# Antibody substitutions against a DUF3347 domain-containing protein

The target is a DUF3347 domain-containing protein from Acinetobacter.

Target sequence: MKKLICVLALGLCSVSSFAAESALKAHSQQELEQKLEQSTQKHDAEMQAFLNSIDPKATQFTSQQSQHFCKITQGLINDMYAVLDQNRELLVEEDRKVTKQEFITQAVYEAPDYQSLQKMGVNCKLK

Starting antibody Fv, numbered sequentially along each chain: VH: QVHLVQSGAEVKEPGSSVTVSCKASGGTFRVYRVSWVRQAPGQGLEWMGGINTLFGSTTSAQRFQGRVTFTADESTTTVYMDLSSLRSDDTAVYYCARSDRLSYSLFILNFNSALDSWGQGTLVTVSS VL: EIVMTQSPATLSLSSGERATLSCRASRSVFRKLAWYQQKPGQAPRLLIYDASKRATGFSARFAGSGSGTEFTLTISSLQSEDSAIYYCQQSSGYPQSTFGQGTKVEIK

This is the structural model for those sequences.
């Protein structure tokens, strides 16, 4: 059965969102893990390139560098959380009700590497 | 390609401290976690901890907390492991190792990666 | 902490046979699983990363598979230079990492 609701001129409406959510659904623990890994791939390359552009002797990030780091991090958070939110039944019990803000706190704000980056001037307002 | 060269073998008394150095050349020093792994004679590999060479953040295995310190000197591209209060069961070969790649884990900003470059090892012997 | 368990402890096979080494994690490590080869008197050498990707310099005889808690290293036709101890390592449990206890592969 077809779910074509959008006309040819604008095929990027709510139906596209439902198709994307369906593509995020996993049917096993193994498939969930594969989707989480896939959700990070483009962000790995972006972050590697950004960090390699930093002066190795720098003790501070510039405002522009901080904004760039936070933009990449926000994109990664959004993609990973979208997968987790679609597959809560496959998570361990204590994680099934995790909010996006709790995910951000645990995955970024509490990480030792982020705390070191804060001392270098990074201050992400992640949502 | 990165090359890791470690300091030479050491013989230590119980209760003393040791510093093992690990100098990197080739590749890039930054954005990688340098890990330390030890191997007691006839035994398997034991992860001790590591340091993020760009951010200066460190981690250590719980069994070494309070006894191990990792530092880096960017001017010499050298990482150091200091282990204190040595005991006879600290007798081991100590390796430094790192990865050329960044890979996120489930917890973002975990830059753990497979260790594709290893130092030659440093034998530390703690006599009785 | 995540415990990595390897089996068997020792694998004694003839040249040309297929070797199968197992690694089990106490909880899911996703695909953040590496295998290392260590020969006597040498540092470990990375063999497999991300569960199934072969490191530069190893022949296609070496194959890794698995995800989650169950992982396998296969050597499709054992050669004398494959005699070594093989270790698995998880790197999923930030900030910690752990190794398995090793599987020794011997040629009869």
């Amino acid at each position: 059965m077809k779910k074509l609701i959008c006309v040819l001129a604008l095929g990027l409406c709510s139906v596209s969102s439902f198709a994307a959510e369906s593509a995020l659904k996993a049917h096993s623990q193994q498939e969930l893990e594969q989707k989480l890994e896939q959700s990070t791939q483009k962000h790995d390359a972006e972050m590697q390139a950004f960090l390699n552009s930093i002066d190795p002797k720098a003790t501070q990030f510039t405002s522009q560098q901080s904004q760039h780091f936070c933009k990449i991090t926000q994109g990664l958070i959004n993609d990973m959380y979208a997968v987790l939110d679609q597959n809560r039944e496959l998570l361990v019990e204590e994680d099934r009700k995790v909010t996006k803000q709790e995910f951000i706190t645990q995955a970024v704000y509490e990480a030792p590497d982020y705390q070191s980056l804060q001392k270098m001037g990074v201050n992400c307002k992640l949502k | 390609q990165v090359h890791l060269v470690q300091s030479g073998a050491e013989v230590k008394e119980p209760g003393s401290s040791v510093t093992v150095s690990c100098k990197a050349s080739g590749g890039t020093f930054r954005v990688y976690r340098v890990s330390w792994v030890r191997q007691a004679p006839g035994q398997g590999l034991e992860w001790m901890g590591g340091i993020n060479t760009l951010f200066g953040s460190t981690t250590s295995a719980q069994r070494f907390q309070g006894r191990v310190t990792f530092t880096a000197d960017e001017s010499t591209t050298t990482v150091y492991m200091d282990l204190s209060s040595l005991r006879s069961d600290d007798t081991a070969v100590y390796y430094c190792a790192r990865s050329d790649r960044l890979s996120y884990s489930l917890f973002i900003l975990n830059f753990n990666s497979a260790l594709d470059s290893w130092g030659q090892g440093t034998l530390v012997t703690v006599s009785s | 902490e995540i415990v990595m368990t390897q089996s068997p402890a020792t694998l004694s096979l003839s040249s040309g046979e297929r070797a199968t080494l197992s690694c089990r994690a106490s909880r899911s490590v996703f695909r953040k699983l590496a295998w290392y080869q260590q020969k006597p008197g040498q540092a470990p050498r990375l063999l497999i990363y991300d569960a199934s990707k072969r490191a530069t310099g190893f022949s296609a005889r070496f194959a890794g598979s698995g995800s989650g808690t169950e992982f396998t290293l296969t050597i499709s036709s054992l050669q004398s230079e494959d005699s070594a101890i093989y270790y698995c390592q998880q790197s999923s449990g930030y900030p910690q990492s752990t190794f398995g206890q090793g599987t020794k592969v011997e040629i009869k």

All structures and binding effects described here come from computational prediction, not from laboratory measurement.

## The VH loops

Q: Round 1 changes VH Phe55, which rests against target Leu51, Asp113 and Leu117, to Asn. What is the net effect on binding?

A: A predicted net loss, so the starting design remains the baseline. The variant cannot be placed reliably on the target. A small polar amide probably cannot cover the two leucines as the ring does.

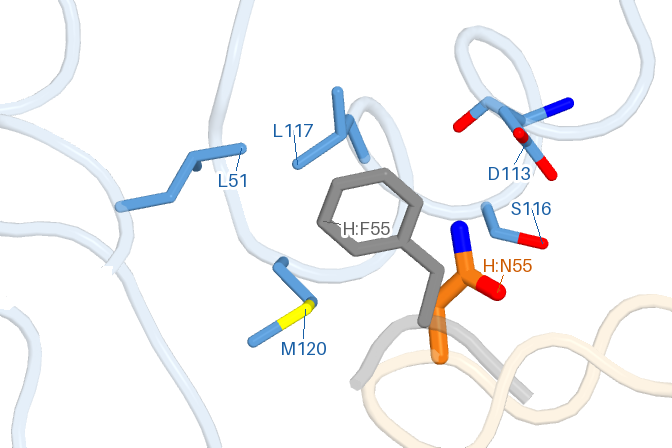
VH Phe55 to Asn, overlaid on the earlier pose near Leu51, Asp113 and Leu117, with the old side chain gray, the new orange and these target residues blue. The close-ups each come from a single predicted structure, whose polar contacts are dashed; the text follows the consensus of the predictions, so the two can differ.

Q: Round 2 changes VH Tyr104 to Phe. The tyrosine touches target His43, Met47 and Leu76, and its backbone hydrogen-bonds to Asp44. True or false: the variant outperforms the baseline.

A: False, they are predicted to roughly tie, and Tyr stays. Phe keeps the backbone bond and the contacts with target Met47 and Leu76, suggesting that the hydroxyl adds little.

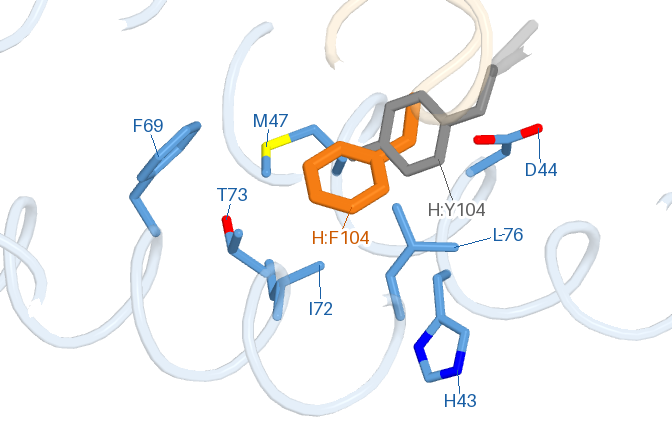
VH Tyr104 to Phe beside target His43, Asp44, Met47 and Leu76.

Q: Round 3 combines VH Arg30 to Ser, Asn52 to Lys and Ile108 to Glu. The arginine contacts target Asn52 and Pro56, the asparagine hydrogen-bonds to target Asp113, and the isoleucine nestles among target Leu76, Ile77, Met80, Phe103, Ala107 and Val108. What's the verdict?

A: Unfavorable: weaker predicted binding, with no dependable pose. Burying glutamate among hydrophobic residues is a plausible cause, though the three effects cannot be separated.

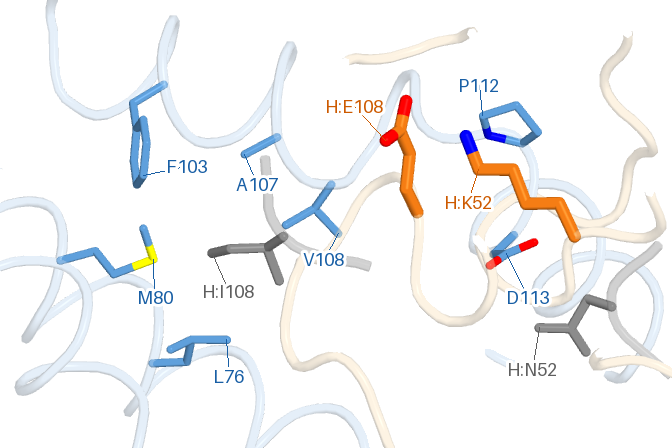
VH Ile108 to Glu and Asn52 to Lys, overlaid on the earlier pose near target Leu76, Met80, Phe103 and Asp113.

## CDR-H3 and the CDR1 loops

Q: Round 4 changes VH Leu102 to Lys, VH Ile108 to Phe and VL Phe30 to Tyr. The original residues touch, respectively, target Met47 and Gln48, the hydrophobic cluster around Leu76, and Glu33. Would you expect this to help?

A: Yes, it is predicted to help, and all three substitutions enter the baseline. In a shifted pose, VL Tyr30 lies against target Leu91 and Val92 and hydrogen-bonds to Asp95 and the Val92 backbone. VH Phe108 meets target Ala107 and Val108, while VH Lys102 only grazes target Gln48. Tyrosine's combination of ring and hydroxyl may explain the gain, but no substitution is tested alone.

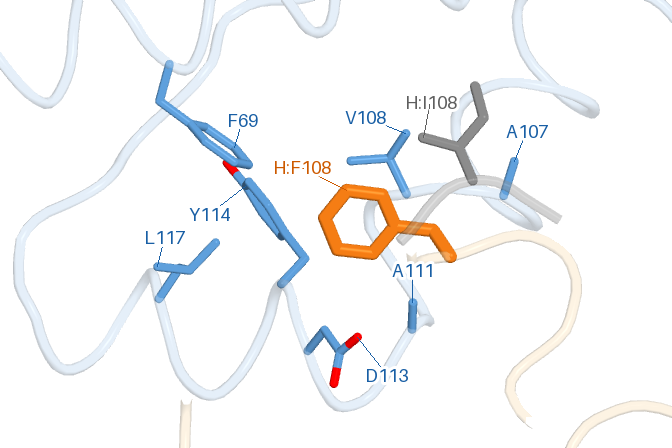
VH Ile108 to Phe, with target residues including Phe69, Ala107 and Val108.

Q: Round 5 changes VL Arg31 to Gly. The arginine touches target Gln29 and Gln30 and holds Glu33 through a salt bridge and a backbone hydrogen bond. Is this affinity-enhancing, affinity-reducing or neutral?

A: Strongly affinity-enhancing in the prediction, and Gly joins the baseline. The backbone bond survives, VL Ser67 now meets target Gln29 and Gln30, and VL Tyr30 reaches target Leu32. Removing the long side chain probably lets its neighbors settle closer, outweighing the lost salt bridge.

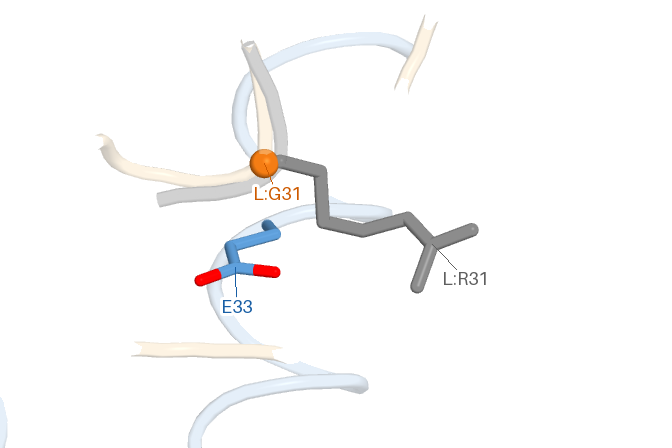
VL Arg31 to Gly beside target Glu33, with the old binder overlaid on the new pose.

Q: Round 6 changes VH Ser105, which brushes target Thr40, to Ala. The claim is that this binds better. Agree or disagree?

A: Disagree; predicted binding is about equal, and Ser stays. The pose shifts, with Ala touching target Leu76 and its backbone bonding to Asp44, but these contacts bring no evident benefit.

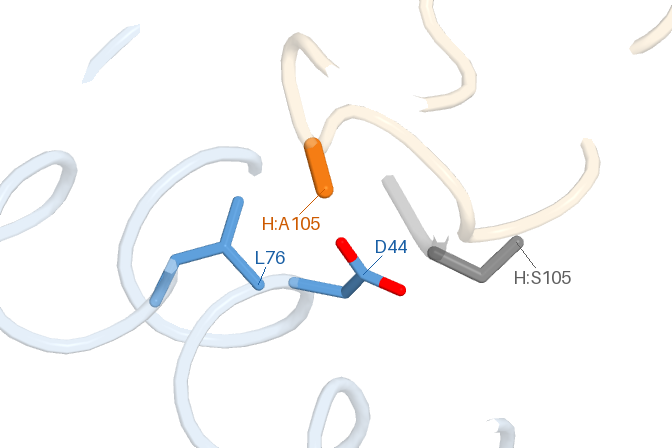
VH Ser105 to Ala near target Asp44 and Leu76, with the old binder overlaid on the new pose.

Q: Round 7 changes VH Tyr32, which has no persistent target contact, to Leu. What is the net effect?

A: Essentially none is predicted, so the baseline holds. Leu also makes no lasting contact, which probably explains the tolerance.

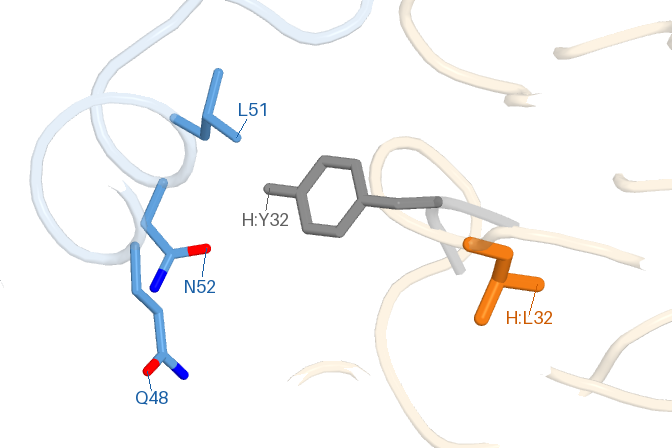
VH Tyr32 to Leu, with target Gln48, Leu51 and Asn52.

Q: Round 8 changes VL Tyr30 to Gln. The tyrosine sits against target Leu32, Leu36, Leu91 and Val92, bonding to Asp95 and the Val92 backbone. True or false: the variant beats the baseline.

A: False, it is predicted to bind far worse, and no trustworthy pose emerges. Glutamine can form hydrogen bonds, but probably lacks the broad nonpolar face this leucine-rich patch needs.

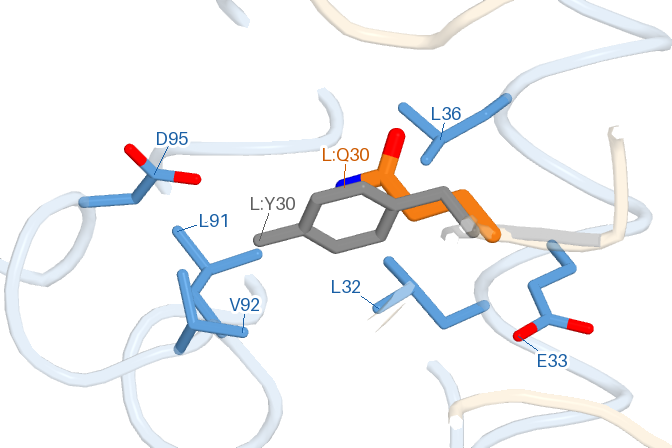
VL Tyr30 to Gln, overlaid on the earlier pose near target Leu32, Leu36, Leu91, Val92 and Asp95.

## Around the interface rim

Q: Round 9 combines VH Val31 to Arg, VH Ser105 to Leu and VL Tyr94 to Trp. The valine now has no stable contact, the serine grazes target Thr40, and the tyrosine leans on target Pro112. What's the verdict?

A: Unfavorable: computed binding weakens. Yet Arg hydrogen-bonds to target Asn52, Leu touches target His43, Asp44 and Leu76, and Trp covers target Ala111 and Pro112. Although VH Tyr104 loses its packing against target Asp44, the contacts do not clearly explain the decline.

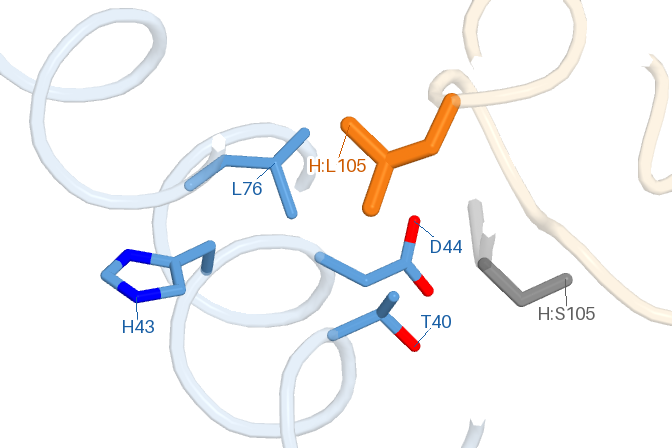
VH Ser105 to Leu near target Thr40, His43, Asp44 and Leu76, with the old binder overlaid on the new pose.

Q: Round 10 changes VL Lys53, which forms a salt bridge with target Glu37, to Gly. Would you expect this to help engagement?

A: No, modelled engagement seems unaffected, and Lys stays. VL Lys32 takes over the bridge to target Glu37, probably compensating.

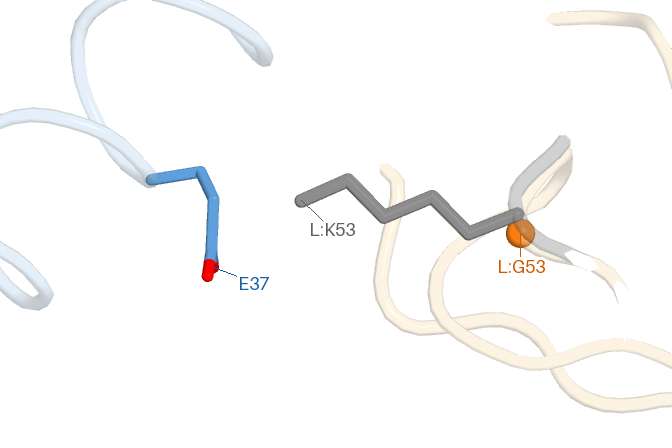
VL Lys53 to Gly beside target Glu37.

Q: Round 11 changes VH Asn110, which lacks a consistent target partner, to Val. Does this enhance affinity, reduce it or leave it alone?

A: The prediction is neutral, and the baseline is unchanged. Valine finds no partner either, so its hydrophobic surface apparently goes unused.

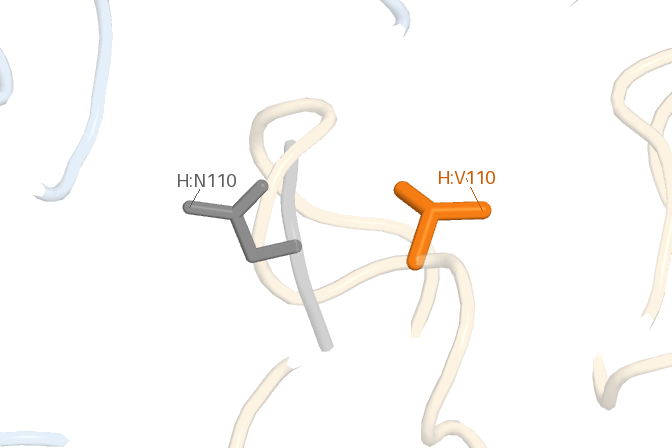
VH Asn110 to Val, with the old binder overlaid on the new pose and no target residue close enough to draw.

## CDR-H2 and loops across both chains

Q: Round 12 changes VH Phe29 to Tyr, Tyr32 to Gly and Ser57 to Arg. Only the serine has steady contacts, touching target Pro112 and hydrogen-bonding to Asp113. The claim is that this improves on the baseline. Agree or disagree?

A: Disagree; it is predicted to bind far worse. The pose shifts, Arg touches both residues without the hydrogen bond, and VH Phe55 loses target Asp113. Arginine may be too bulky despite its complementary charge, though the glycine could also loosen CDR-H1.

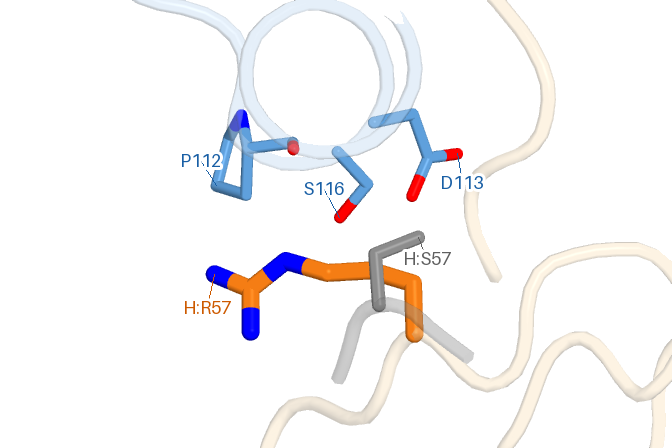
VH Ser57 to Arg beside target Pro112, Asp113 and Ser116.

Q: Round 13 combines VH Phe55 to Asn, VH Ser57 to Asn and VL Gly31 to Arg. The two VH residues cover target Leu51, Pro112, Asp113 and Leu117, and the glycine's backbone bonds to target Glu33. What is the net effect?

A: A large predicted loss, with the binder's placement uncertain. This fits rounds 1 and 5, which individually favor Phe and Gly. The share owed to VH Asn57 is unknown.

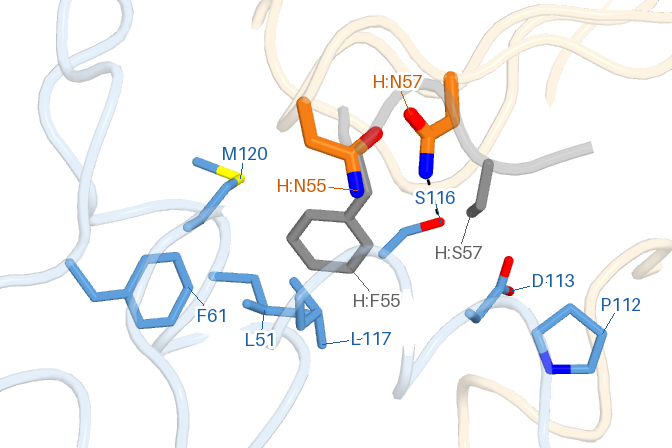
VH Phe55 to Asn and Ser57 to Asn near target Leu51, Pro112, Asp113 and Leu117.

Q: Round 14 changes VH Arg30 to Leu, Thr58 to Ile and Asn110 to Leu. The arginine touches target Pro56 and bonds to the backbones of Leu51 and Ile54, the threonine skims target Pro112, and the asparagine has no regular partner. True or false: this outperforms the baseline.

A: False, the prediction is roughly a tie, and nothing is carried forward. In a shifted pose, VH Leu30 keeps target Pro56 but loses the hydrogen bonds, VH Ile58 still skims target Pro112, and VH Leu110 reaches target Met80. Gains and losses may cancel.

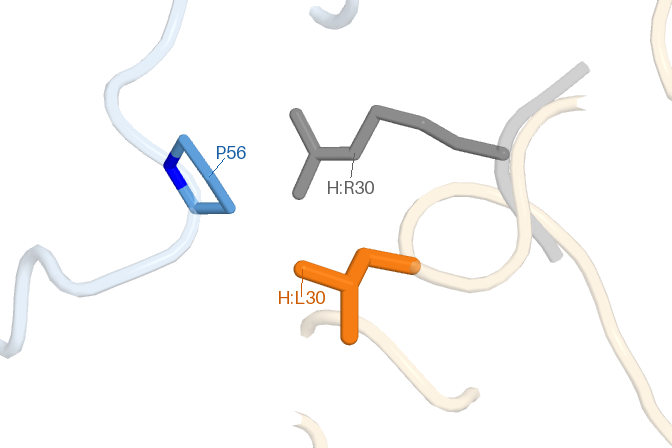
VH Arg30 to Leu beside target Pro56, with the old binder overlaid on the new pose.

Q: Round 15 combines VH Arg30 to Leu, VL Ser28 to Thr and VL Asp50 to Arg. The arginine contacts target Leu51, Ile54 and Pro56, the serine brushes target Gln29, Glu33 and Val92, and the aspartate sits near the similarly charged target Glu37. What's the verdict?

A: Unfavorable: binding is expected to weaken. VL Thr28 meets target Val92, and VL Arg50 bridges to target Glu37, but VL Lys53 loses its own bridge and VH Leu30 has no lasting contact. Exchanging salt bridges may gain too little to offset the lost VH contacts.

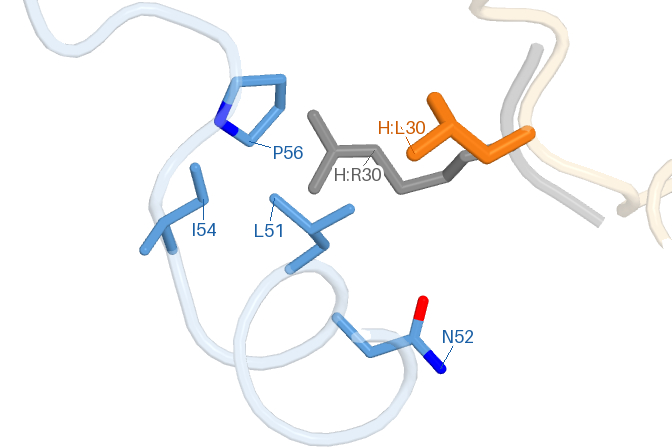
VH Arg30 to Leu, with target Leu51, Asn52, Ile54 and Pro56.

Q: Round 16 changes VH Ser105 to Ala, VH Phe108 to Trp and VL Tyr30 to Asp. The serine grazes target Thr40, the phenylalanine now touches target Thr73 and Leu76, and the tyrosine covers the leucine-rich patch beside target Asp95. Would you expect this to help?

A: No, it is predicted to hinder binding severely, leaving no reliable pose. Aspartate probably hurts by removing the ring and bringing negative charge near target Asp95. Tryptophan's bulk may contribute, while the alanine alone is neutral in round 6.

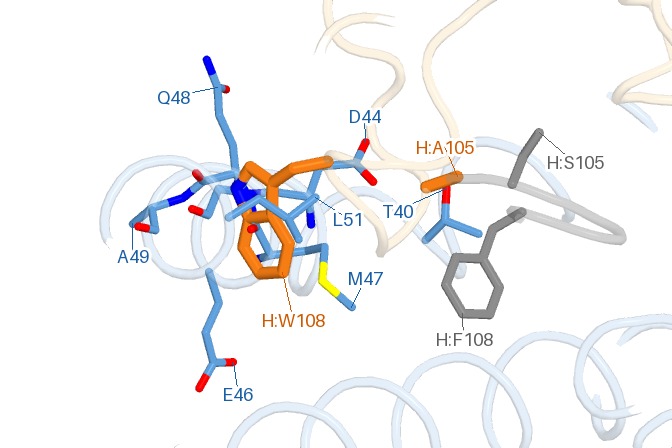
VH Phe108 to Trp and Ser105 to Ala, overlaid on the earlier pose with target Thr40, Asp44, Met47 and Gln48.

## The whole interface

The best design is the baseline from round 5, carrying VH Leu102 to Lys, VH Ile108 to Phe, VL Phe30 to Tyr and VL Arg31 to Gly. It is predicted to bind far better than the start, with a confidently modelled interface.

Final sequence: VH: QVHLVQSGAEVKEPGSSVTVSCKASGGTFRVYRVSWVRQAPGQGLEWMGGINTLFGSTTSAQRFQGRVTFTADESTTTVYMDLSSLRSDDTAVYYCARSDRKSYSLFFLNFNSALDSWGQGTLVTVSS VL: EIVMTQSPATLSLSSGERATLSCRASRSVYGKLAWYQQKPGQAPRLLIYDASKRATGFSARFAGSGSGTEFTLTISSLQSEDSAIYYCQQSSGYPQSTFGQGTKVEIK

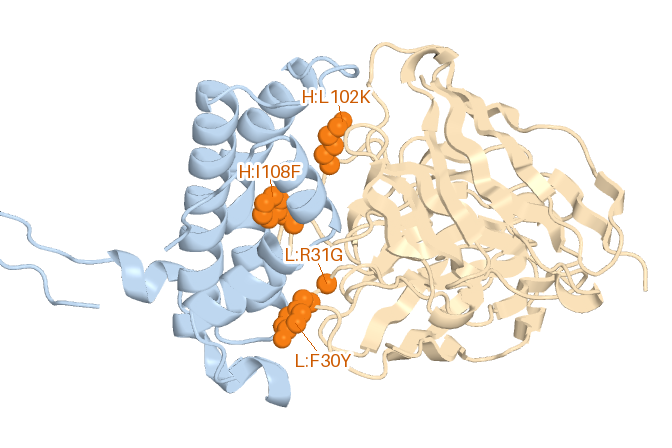
The final complex, with the target pale blue, the binder pale orange and side chains that differ from the start as orange spheres.

The predictions favor two aromatic anchors: VL Tyr30, on the target's leucine-rich patch and bonded to Asp95, and VH Phe55, over target Leu51 and Leu117. They also strongly favor glycine over arginine at VL position 31. With less direct evidence, they support a hydrophobic residue at VH 108, a ring at VH 104, and compact polar VH Asn52 and Ser57 around target Asp113, which also pairs with VH Arg33.

The predictions argue against replacing either anchor with a polar residue and, more tentatively, against charge at VH 108 or bulk at VH 57. Extra contacts or salt bridges at the rim do not by themselves bring stronger predicted binding.